Mutating an antibody Fv against an archaeal DUF1805 protein

The antibody covers a patch of helix, loop and strand on a DUF1805 domain-containing protein from Archaea. Much of this surface is charged or polar, with a few hydrophobic side chains among the arginines and lysines. All structures and effects described here come from computation, not from experiment.

Target sequence: MQIEMIGIQGKKALGVVIELGKAPIVLIRADLGFIMCGFLDISVANNIGETCAKVRGVASLDEILEKKVVEVSEEAMKLGVRQGMSGKEALLRMFR

Starting design: VH: QVQLVQSGAEVKKPGSSVKVSCKASGYTFTDYFIHWVRQAPGQGLEWIGWIIPANGATEYNEKFKGKATITADESTNTAYMELSSLRSEDTAVYYCAREDPEQLFDYWGQGTLVTVSS VL: DIQMTQSPSTLSASVGDRVTITCRSSQSLTDSNGNNWLEWYQQKPGKAPKLLIYKASNLASGVPARFSGSGSGTEFTLTISSLQPDDFATYYCFQYWSGRLTFGQGTKVEVK

Folding the sequences together gives this model.
Amino acid sequence: MQIEMIGIQGKKALGVVIELGKAPIVLIRADLGFIMCGFLDISVANNIGETCAKVRGVASLDEILEKKVVEVSEEAMKLGVRQGMSGKEALLRMFR
Amino acid sequence: QVQLVQSGAEVKKPGSSVKVSCKASGYTFTDYFIHWVRQAPGQGLEWIGWIIPANGATEYNEKFKGKATITADESTNTAYMELSSLRSEDTAVYYCAREDPEQLFDYWGQGTLVTVSS
Amino acid sequence: DIQMTQSPSTLSASVGDRVTITCRSSQSLTDSNGNNWLEWYQQKPGKAPKLLIYKASNLASGVPARFSGSGSGTEFTLTISSLQPDDFATYYCFQYWSGRLTFGQGTKVEVK
């Protein structure tokens, strides 16, 4: 298990990597929401009002920042997060 | 009502820098993002970058990385764009525009002409 | 980056004409919810662009009903049902699918 603070443009986010059997859980949490690997279920997130976005095909925190967002929760859309953004662009919209 | 009022036209020499301001009024400045867009004479529109005034986050068109620096001052409700190492091809009208999540550029500044000539 | 191509580049028309402008993107601008992340702007000489249509088909506040937008995926259309004197201008499409924003090259609508 890996937990680290990620610095980006003077902001701090929490990065987490949890090794599972076949693929890791990888996520980055900012002040207002989080970006997560393909294990994220956006319909569940929308039901509980979470602010989040999904990227696929990631095994590291750097890959979340580089890869494109494939799904976005309704609350994250209100922050201007959209499908097709890099994880970095989406994450930057999630800070206070 | 919502307004974005930009600083006046600038005439600059090659190699110098310029800082264009965009003062917002009529809304909560930190609730919206500010974009900068340019238009060279007789040309189309070109996106430069954006800032989130609430937290200072920025993103740039790759073409303008190292050329443009976007900042915001929450205490004066003002966004800024500084252009460095000016060249004649930087001659353009520069616009600021407000991002709404649904209607991206719903309000625009009046534009600032920056002319770069020797 | 997503390339946006407008056609025609210039269009000559008379008051009362139906005007159609097409915008094509290098990749789909339709998300999994069916939203189309494309806008249409009007610009007159010496003025800032003015938003006409957002999400491809929604009329912006204060814009006359003669303006309409349609399309999805990679092809979008702006229509002016009956051209008015105030409508002679340059029109731009704009994608905001990604955080790296791009405009079409513009379509100038001129007096015939």
């Amino acid at each position: 298990m890996q937990i680290e603070m990620i610095g980006i443009q003077g902001k701090k986010a929490l990065g987490v990597v949890i090794e599972l059997g076949k693929a890791p859980i990888v996520l980055i949490r900012a002040d207002l929401g989080f970006i997560m690997c393909g294990f994220l279920d956006i319909s569940v997130a929308n039901n509980i009002g979470e602010t989040c976005a999904k990227v696929r095909g990631v095994a590291s925190l750097d890959e979340i920042l580089e890869k494109k967002v494939v799904e976005v929760s309704e609350e994250a859309m209100k922050l201007g997060v959209r499908q097709g953004m890099s994880g970095k662009e989406a994450l930057l919209r999630m800070f206070r | 009502q919502v307004q974005l009022v930009q600083s006046g036209a600038e005439v600059k020499k090659p190699g110098s820098s310029v800082k264009v301001s965009c003062k917002a009024s009529g809304y909560t400045f930190t609730d919206y993002f500010i974009h900068w867009v340019r238009q060279a004479p007789g040309q189309g529109l070109e996106w430069i970058g954006w800032i989130i005034p609430a937290n200072g986050a920025t993103e740039y068109n790759e073409k303008f990385k190292g050329k443009a620096t976007i900042t915001a001052d929450e205490s004066t409700n003002t966004a800024y764009m500084e252009l460095s190492s000016l060249r004649s091809e930087d001659t353009a009208v520069y616009y600021c525009a407000r991002e709404d999540p649904e209607q991206l550029f719903d309000y625009w500044g009046q534009g600032t002409l920056v002319t770069v000539s020797s | 980056d997503i390339q946006m191509t407008q056609s025609p580049s210039t269009l000559s028309a008379s008051v009362g004409d139906r005007v159609t402008i097409t915008c094509r993107s290098s990749q789909s601008l339709t998300d999994s919810n069916g939203n189309n992340w494309l806008e249409w702007y009007q610009q007159k000489p010496g003025k800032a662009p003015k938003l006409l249509i957002y999400k491809a088909s929604n009329l912006a506040s204060g814009v006359p009903a003669r303006f309409s937008g349609s399309g999805s995926g990679t092809e979008f259309t702006l229509t002016i049902s009956s051209l008015q004197p105030d409508d002679f201008a340059t029109y731009y499409c704009f994608q905001y699918w990604s955080g790296r924003l791009t405009f079409g090259q513009g379509t100038k609508v001129e007096v015939k």

Residues are numbered sequentially along each chain, not by an antibody scheme, and antibody residues are marked VH or VL. At the start, VH F33 and I52 lie against target R93, while VH E99 forms salt bridges with target R82 and R93. VH W50 and A57 cover target L92, and VH N55 reaches target K11, L92 and F95. VL W37 and Y96 meet target R82, and VL W97 lies over target Q83 and G84. Each variant is built on, and compared with, the best design so far, called the working design.

VL R100Q, in CDR-L3, is predicted to bind much worse. The arginine only grazes target E89, yet with glutamine the model cannot place the antibody reliably. Losing a positive charge near that glutamate may matter, but so faint a contact hardly explains the size of the effect.

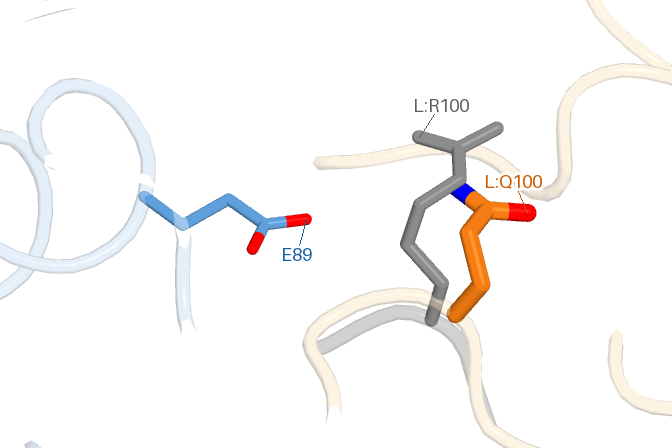
VL R100Q near target E89, with the variant laid onto the earlier design's pose, the old side chain in gray, the new one in orange and target residues in blue. Throughout, dashed lines are the polar contacts of just the one model drawn; the text goes by what most predictions agree on, which may be fewer bonds.

VL L101Y leaves predicted binding about the same. The leucine has no consistent contact with the target, whereas the longer tyrosine forms hydrogen bonds to target E89 and R93. New hydrogen bonds need not bring a net gain, perhaps because exposed charged groups already have water as a partner. The starting design stays in place.

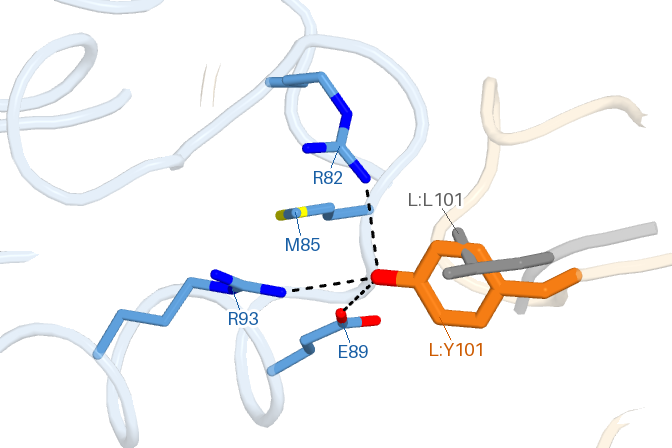
VL L101Y with target R82, M85, E89 and R93.

Together, VL R100Q/L101Y are predicted to stabilize the complex. VL Q100 makes no lasting contact, but VL Y101 now hydrogen-bonds to target R82 as well as E89 and R93. VH W50 gains packing and a hydrogen bond with target E89, and VH E59 no longer sits close to that like charge. Neither mutation helps alone, so the benefit appears to depend on the combination. The pair becomes part of the working design.

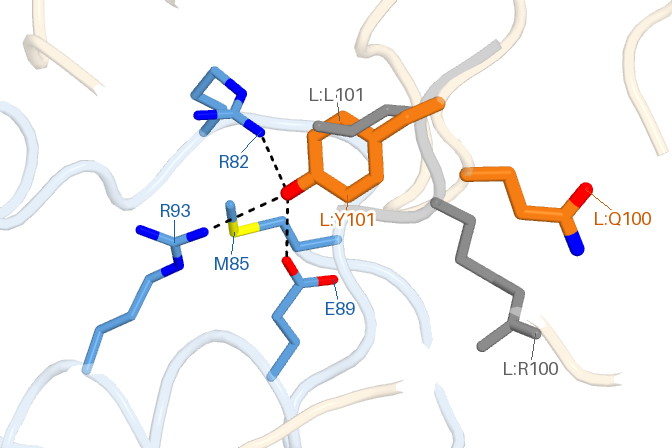
VL R100Q/L101Y with target R82, M85, E89 and R93.

VH E99R with VL Y96F is predicted to destabilize the complex severely, and no dependable binding arrangement emerges. VH E99, in CDR-H3, forms a salt bridge with target R93, so an arginine there would replace attraction with repulsion. VL Y96 rests against target R82 and hydrogen-bonds to it through its own backbone, which phenylalanine could in principle also do. The charge reversal is the likelier cause, though this variant cannot separate the two.

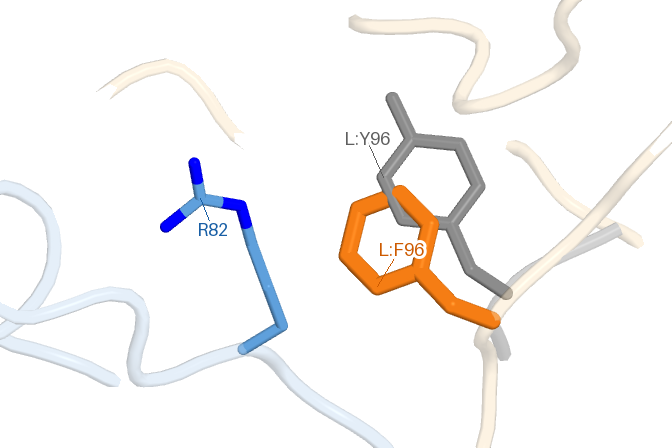
VL Y96F beside target R82.

VH N55D with VL Y101L is predicted to bind far worse, leaving the antibody's position uncertain. VH N55, in CDR-H2, hydrogen-bonds to the backbone of target L92 and F95, and aspartate lacks the amide group that can donate such bonds. However, restoring VL L101 also gives up the tyrosine's hydrogen bonds and recreates the unfavorable VL R100Q single mutant. Either change could account for the loss.

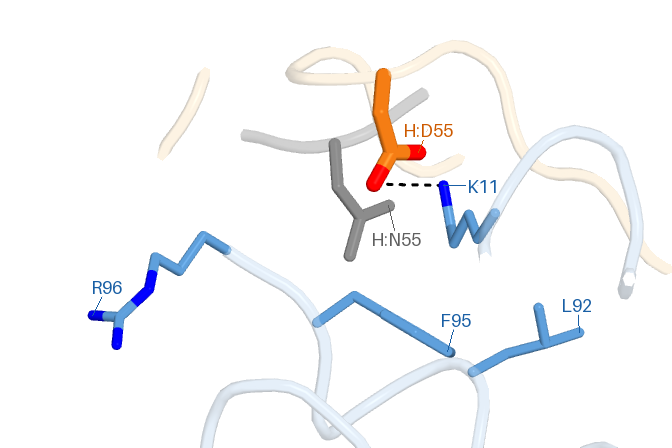
VH N55D with target K11, L92, F95 and R96.

Much weaker binding is predicted for VH P101E. This CDR-H3 proline only brushes target M77, K78 and G80, and the glutamate variant has no well-defined placement on the target. A nearby lysine might seem to invite an acid, but proline also restricts the backbone, and its main role may be to hold the loop in shape.

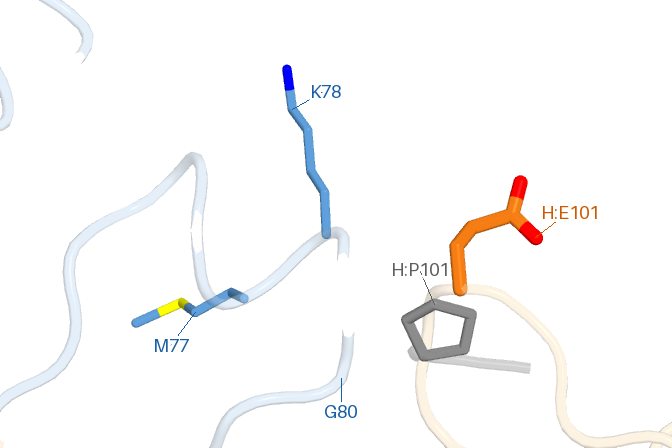
VH P101E near target M77, K78 and G80, with the variant laid onto the earlier design's pose.

VH G56S with VL Y96S is predicted to destabilize the complex greatly, with no trustworthy model of the bound state. VH G56 lies at the fringe of target Q9 and K11, where glycine may allow a turn that serine would strain. At VL 96, serine removes the ring that rests against target R82. Both explanations are plausible, and neither is isolated here.

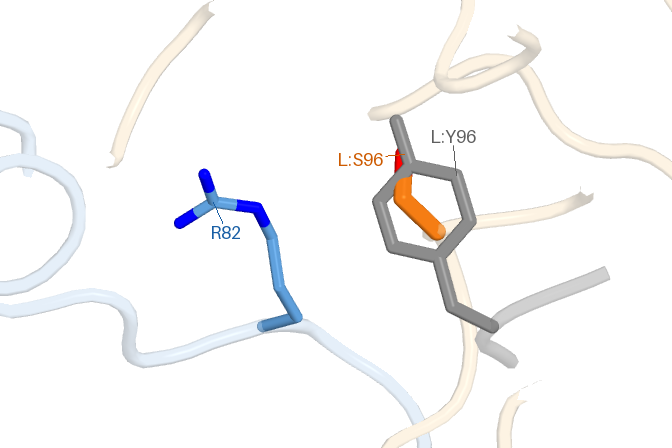
VL Y96S beside target R82.

VH E99P is predicted to bind much worse. Proline cannot make the glutamate's salt bridge to target R93, and the model fails to settle on a bound position. Along with the earlier variant containing arginine here, this suggests that the acid matters, although proline could also distort CDR-H3.

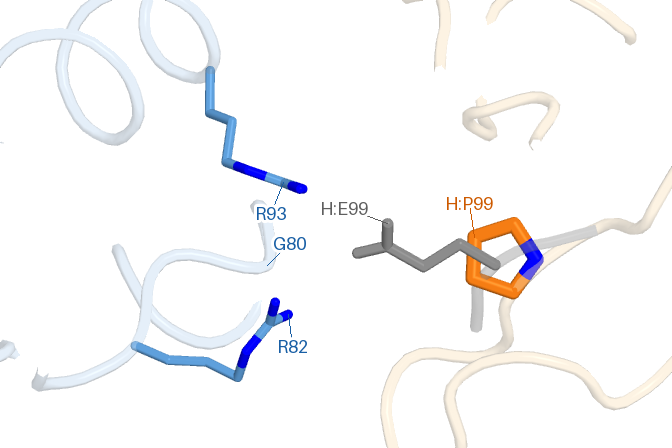
VH E99P near target G80, R82 and R93, with the variant laid onto the earlier design's pose.

For VH I52E, the prediction is a sharply destabilized complex. The CDR-H2 isoleucine lies against target R93, but glutamate yields no reliable structure in which to look for a salt bridge. With target L92 and F95 nearby, this spot may be too hydrophobic to accommodate a charge.

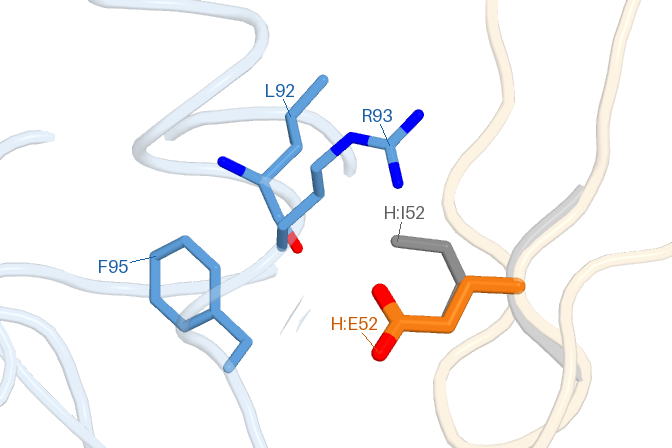
VH I52E near target L92, R93 and F95, with the variant laid onto the earlier design's pose.

VH I52M is predicted to bind much better. Methionine gives up the isoleucine's contact with target R93 and makes no persistent one of its own. VH W50 shifts its contact from target E89 to R93, VH N55 loses its hydrogen bond to the target L92 backbone, and VH E59 is again close to target E89. These contacts do not readily explain the gain. Possibly a flexible, unbranched and uncharged side chain lets its neighbors settle better. VH M52 is carried forward.

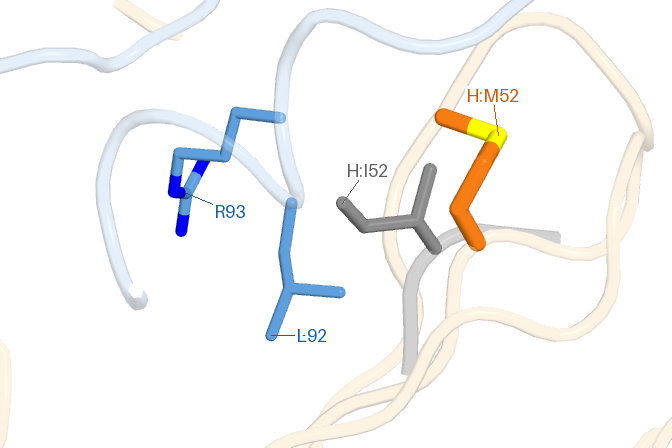
VH I52M with target L92 and R93.

VL W97F is predicted to stabilize the complex further. Like tryptophan, phenylalanine lies over target Q83 and G84, but its backbone now also hydrogen-bonds to the backbone of G84. The smaller ring probably lets CDR-L3 approach this target loop more closely while keeping an aromatic cover. VL F97 joins the working design.

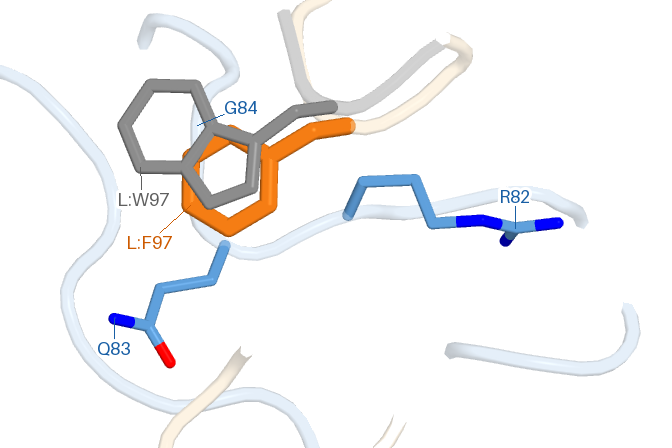
VL W97F with target R82, Q83 and G84.

VH N55H is predicted to bind far worse. In the working design, the asparagine touches target K11 and R96, hydrogen-bonds to K11 through its own backbone, and bonds to the backbone of target F95 and R96. Histidine preserves most of this and adds packing with F95, but loses the bond to R96. That loss alone seems small for such a drop, and the bulkier ring may simply fit poorly.

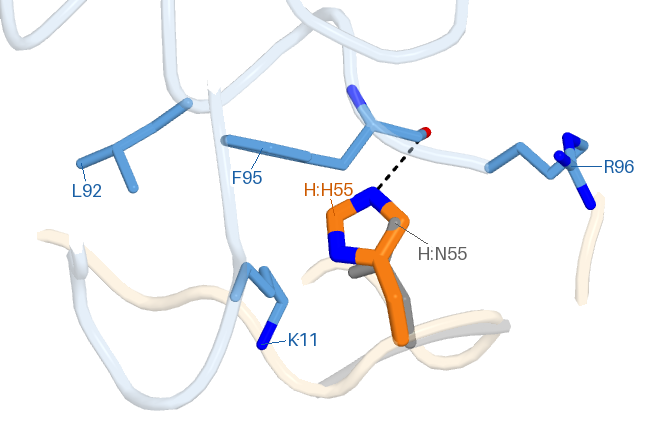
VH N55H with target K11, L92, F95 and R96.

A large destabilization is predicted for VH N55L with VL Y96F. Leucine makes contact with target Q9, K11 and F95 but retains none of the asparagine's hydrogen bonds, and VH T58 loses its backbone bond to target Q9. VL F96 sits more firmly against target R82 than the tyrosine does, and VH M52 and A57 gain contact with target L92. The extra packing apparently cannot replace the polar network, though the two mutations are not tested separately.

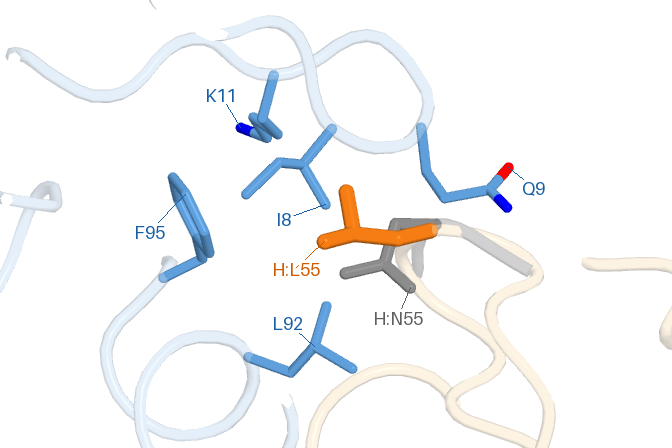
VH N55L with target I8, Q9, K11, L92 and F95, with the old binder laid onto the new pose.

The reversion VL Y101L makes little difference to predicted binding. The tyrosine's hydrogen bond to target R93 disappears, and leucine only skims target R82. VL Y96 regains packing and a backbone hydrogen bond with R82, while VH P101 loses its own bond to that residue. Leucine beside VL Q100 fared badly earlier, so VH M52 and VL F97 seem to have made the tyrosine dispensable. With nothing gained, the working design keeps VL Y101.

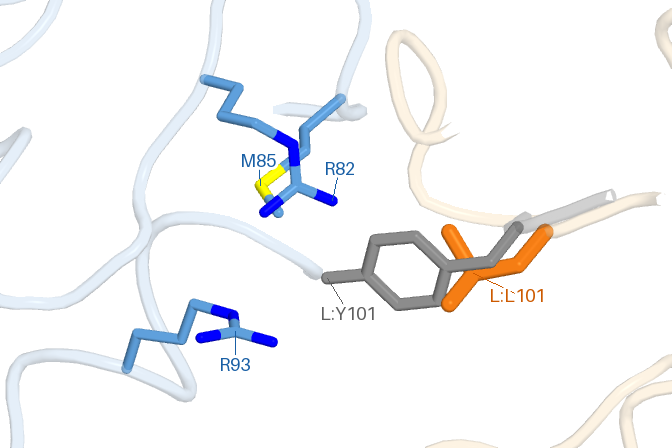
VL Y101L with target R82, M85 and R93.

VL Y96R is predicted to destabilize the complex strongly. The tyrosine now has only a glancing contact with target R82, but arginine puts a positive charge close to that positive side chain. Neighboring VL F97 also loses its backbone bond to target G84, which suggests that repulsion displaces this part of CDR-L3.

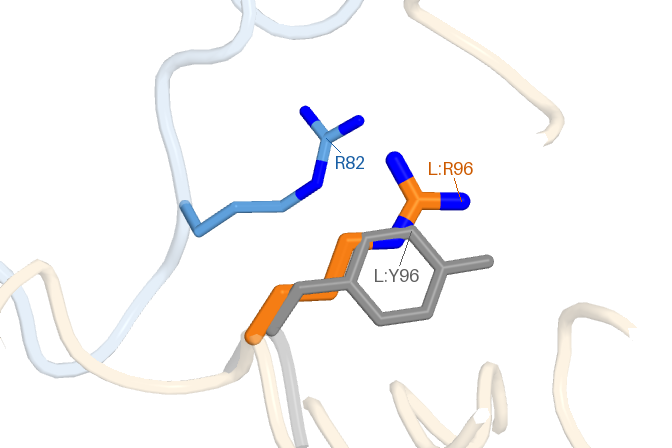
VL Y96R beside target R82.

VH F33V, in CDR-H1, is predicted to bind worse. Phenylalanine offers target R93 a broad aromatic face, a good partner for arginine, whereas valine hardly reaches it. VH M52 picks up contact with R93 and VH W50 with target E89, but VH N55 loses its hold on target R96 and VH P101 its bond to target R82. The ring may therefore help position the surrounding loops as well.

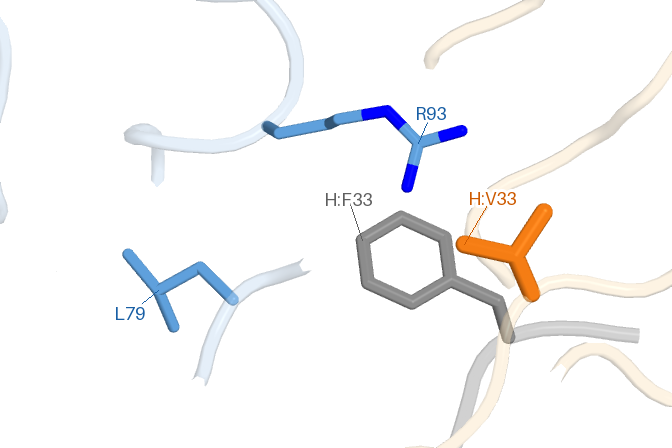
VH F33V with target L79 and R93.

With VH N55S, predicted binding is essentially unchanged. Serine keeps the backbone hydrogen bond to target K11 and touches target F95 and R96, without the asparagine's bonds to their backbone. VH A57 gains contact with target L92. Those lost bonds are evidently not essential in the model, so compact size and neutral polarity may be what this position needs. The working design retains asparagine.

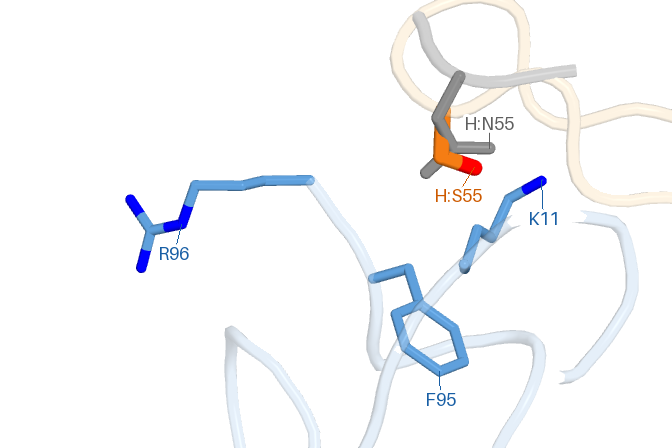
VH N55S with target K11, F95 and R96.

VH F33L with VL G99D is predicted to destabilize the complex. Leucine, like valine, makes only faint contact with target R93, and VH W50 loses contact with that arginine too. Where VL G99 just skirts the target, aspartate presses against target M85 and E89 and hydrogen-bonds to target S86, but brings its negative charge close to that of E89. The lost ring and the charge repulsion could both contribute.

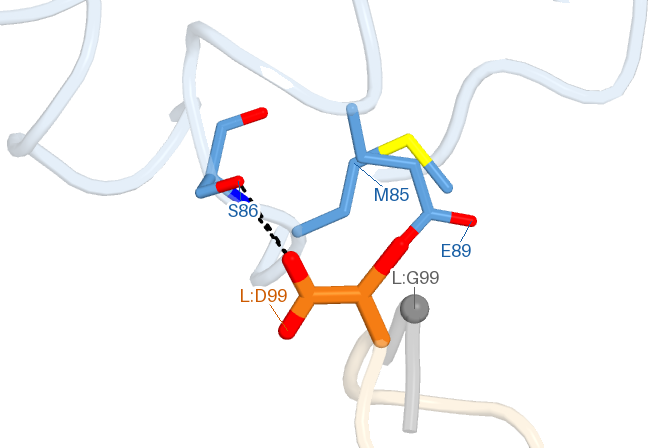
VL G99D with target M85, S86 and E89.

The best design overall carries VH I52M and VL W97F/R100Q/L101Y. It is predicted to bind much better than the starting antibody, and its interface is modelled with confidence.

Final design: VH: QVQLVQSGAEVKKPGSSVKVSCKASGYTFTDYFIHWVRQAPGQGLEWIGWIMPANGATEYNEKFKGKATITADESTNTAYMELSSLRSEDTAVYYCAREDPEQLFDYWGQGTLVTVSS VL: DIQMTQSPSTLSASVGDRVTITCRSSQSLTDSNGNNWLEWYQQKPGKAPKLLIYKASNLASGVPARFSGSGSGTEFTLTISSLQPDDFATYYCFQYFSGQYTFGQGTKVEVK

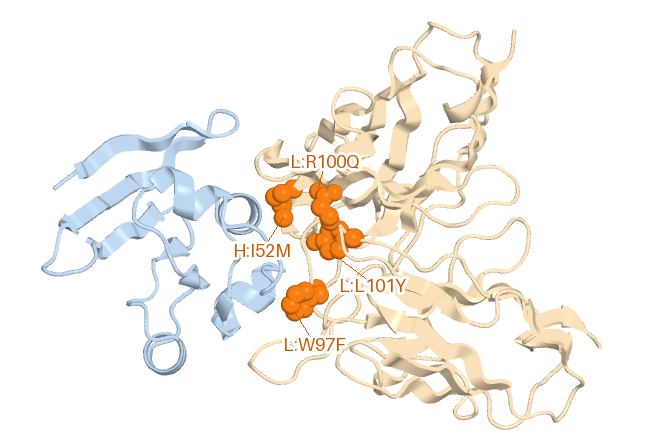
The whole final complex, with the target in pale blue, the antibody in pale orange and the side chains that differ from the start as orange spheres.

The predictions favor a binder that surrounds target R93, with an aromatic ring at VH 33 and an acid at VH 99, supported by VH W50 over target L92 and R93. They prefer flexible, uncharged methionine at VH 52 and proline at VH 101, next to target K78 and R82. Near target K11, F95 and R96, VH 55 does best with a small, neutral polar residue, either asparagine or serine. Along the target loop from R82 to G84, where VL D31, S32 and W37 also make contact, they favor phenylalanine at VL 97 with its backbone bond to G84. VL Q100 and Y101 help as a pair in the starting design, although leucine serves equally well at VL 101 once the other mutations are present.

The predictions argue against a positive charge at VL 96 facing target R82, glutamate at VH 52 or VH 101, histidine at VH 55, and giving up the ring at VH 33 or the acid at VH 99. On this surface, added contacts alone do not ensure better predicted binding, and a mutation's value can depend on the residues around it.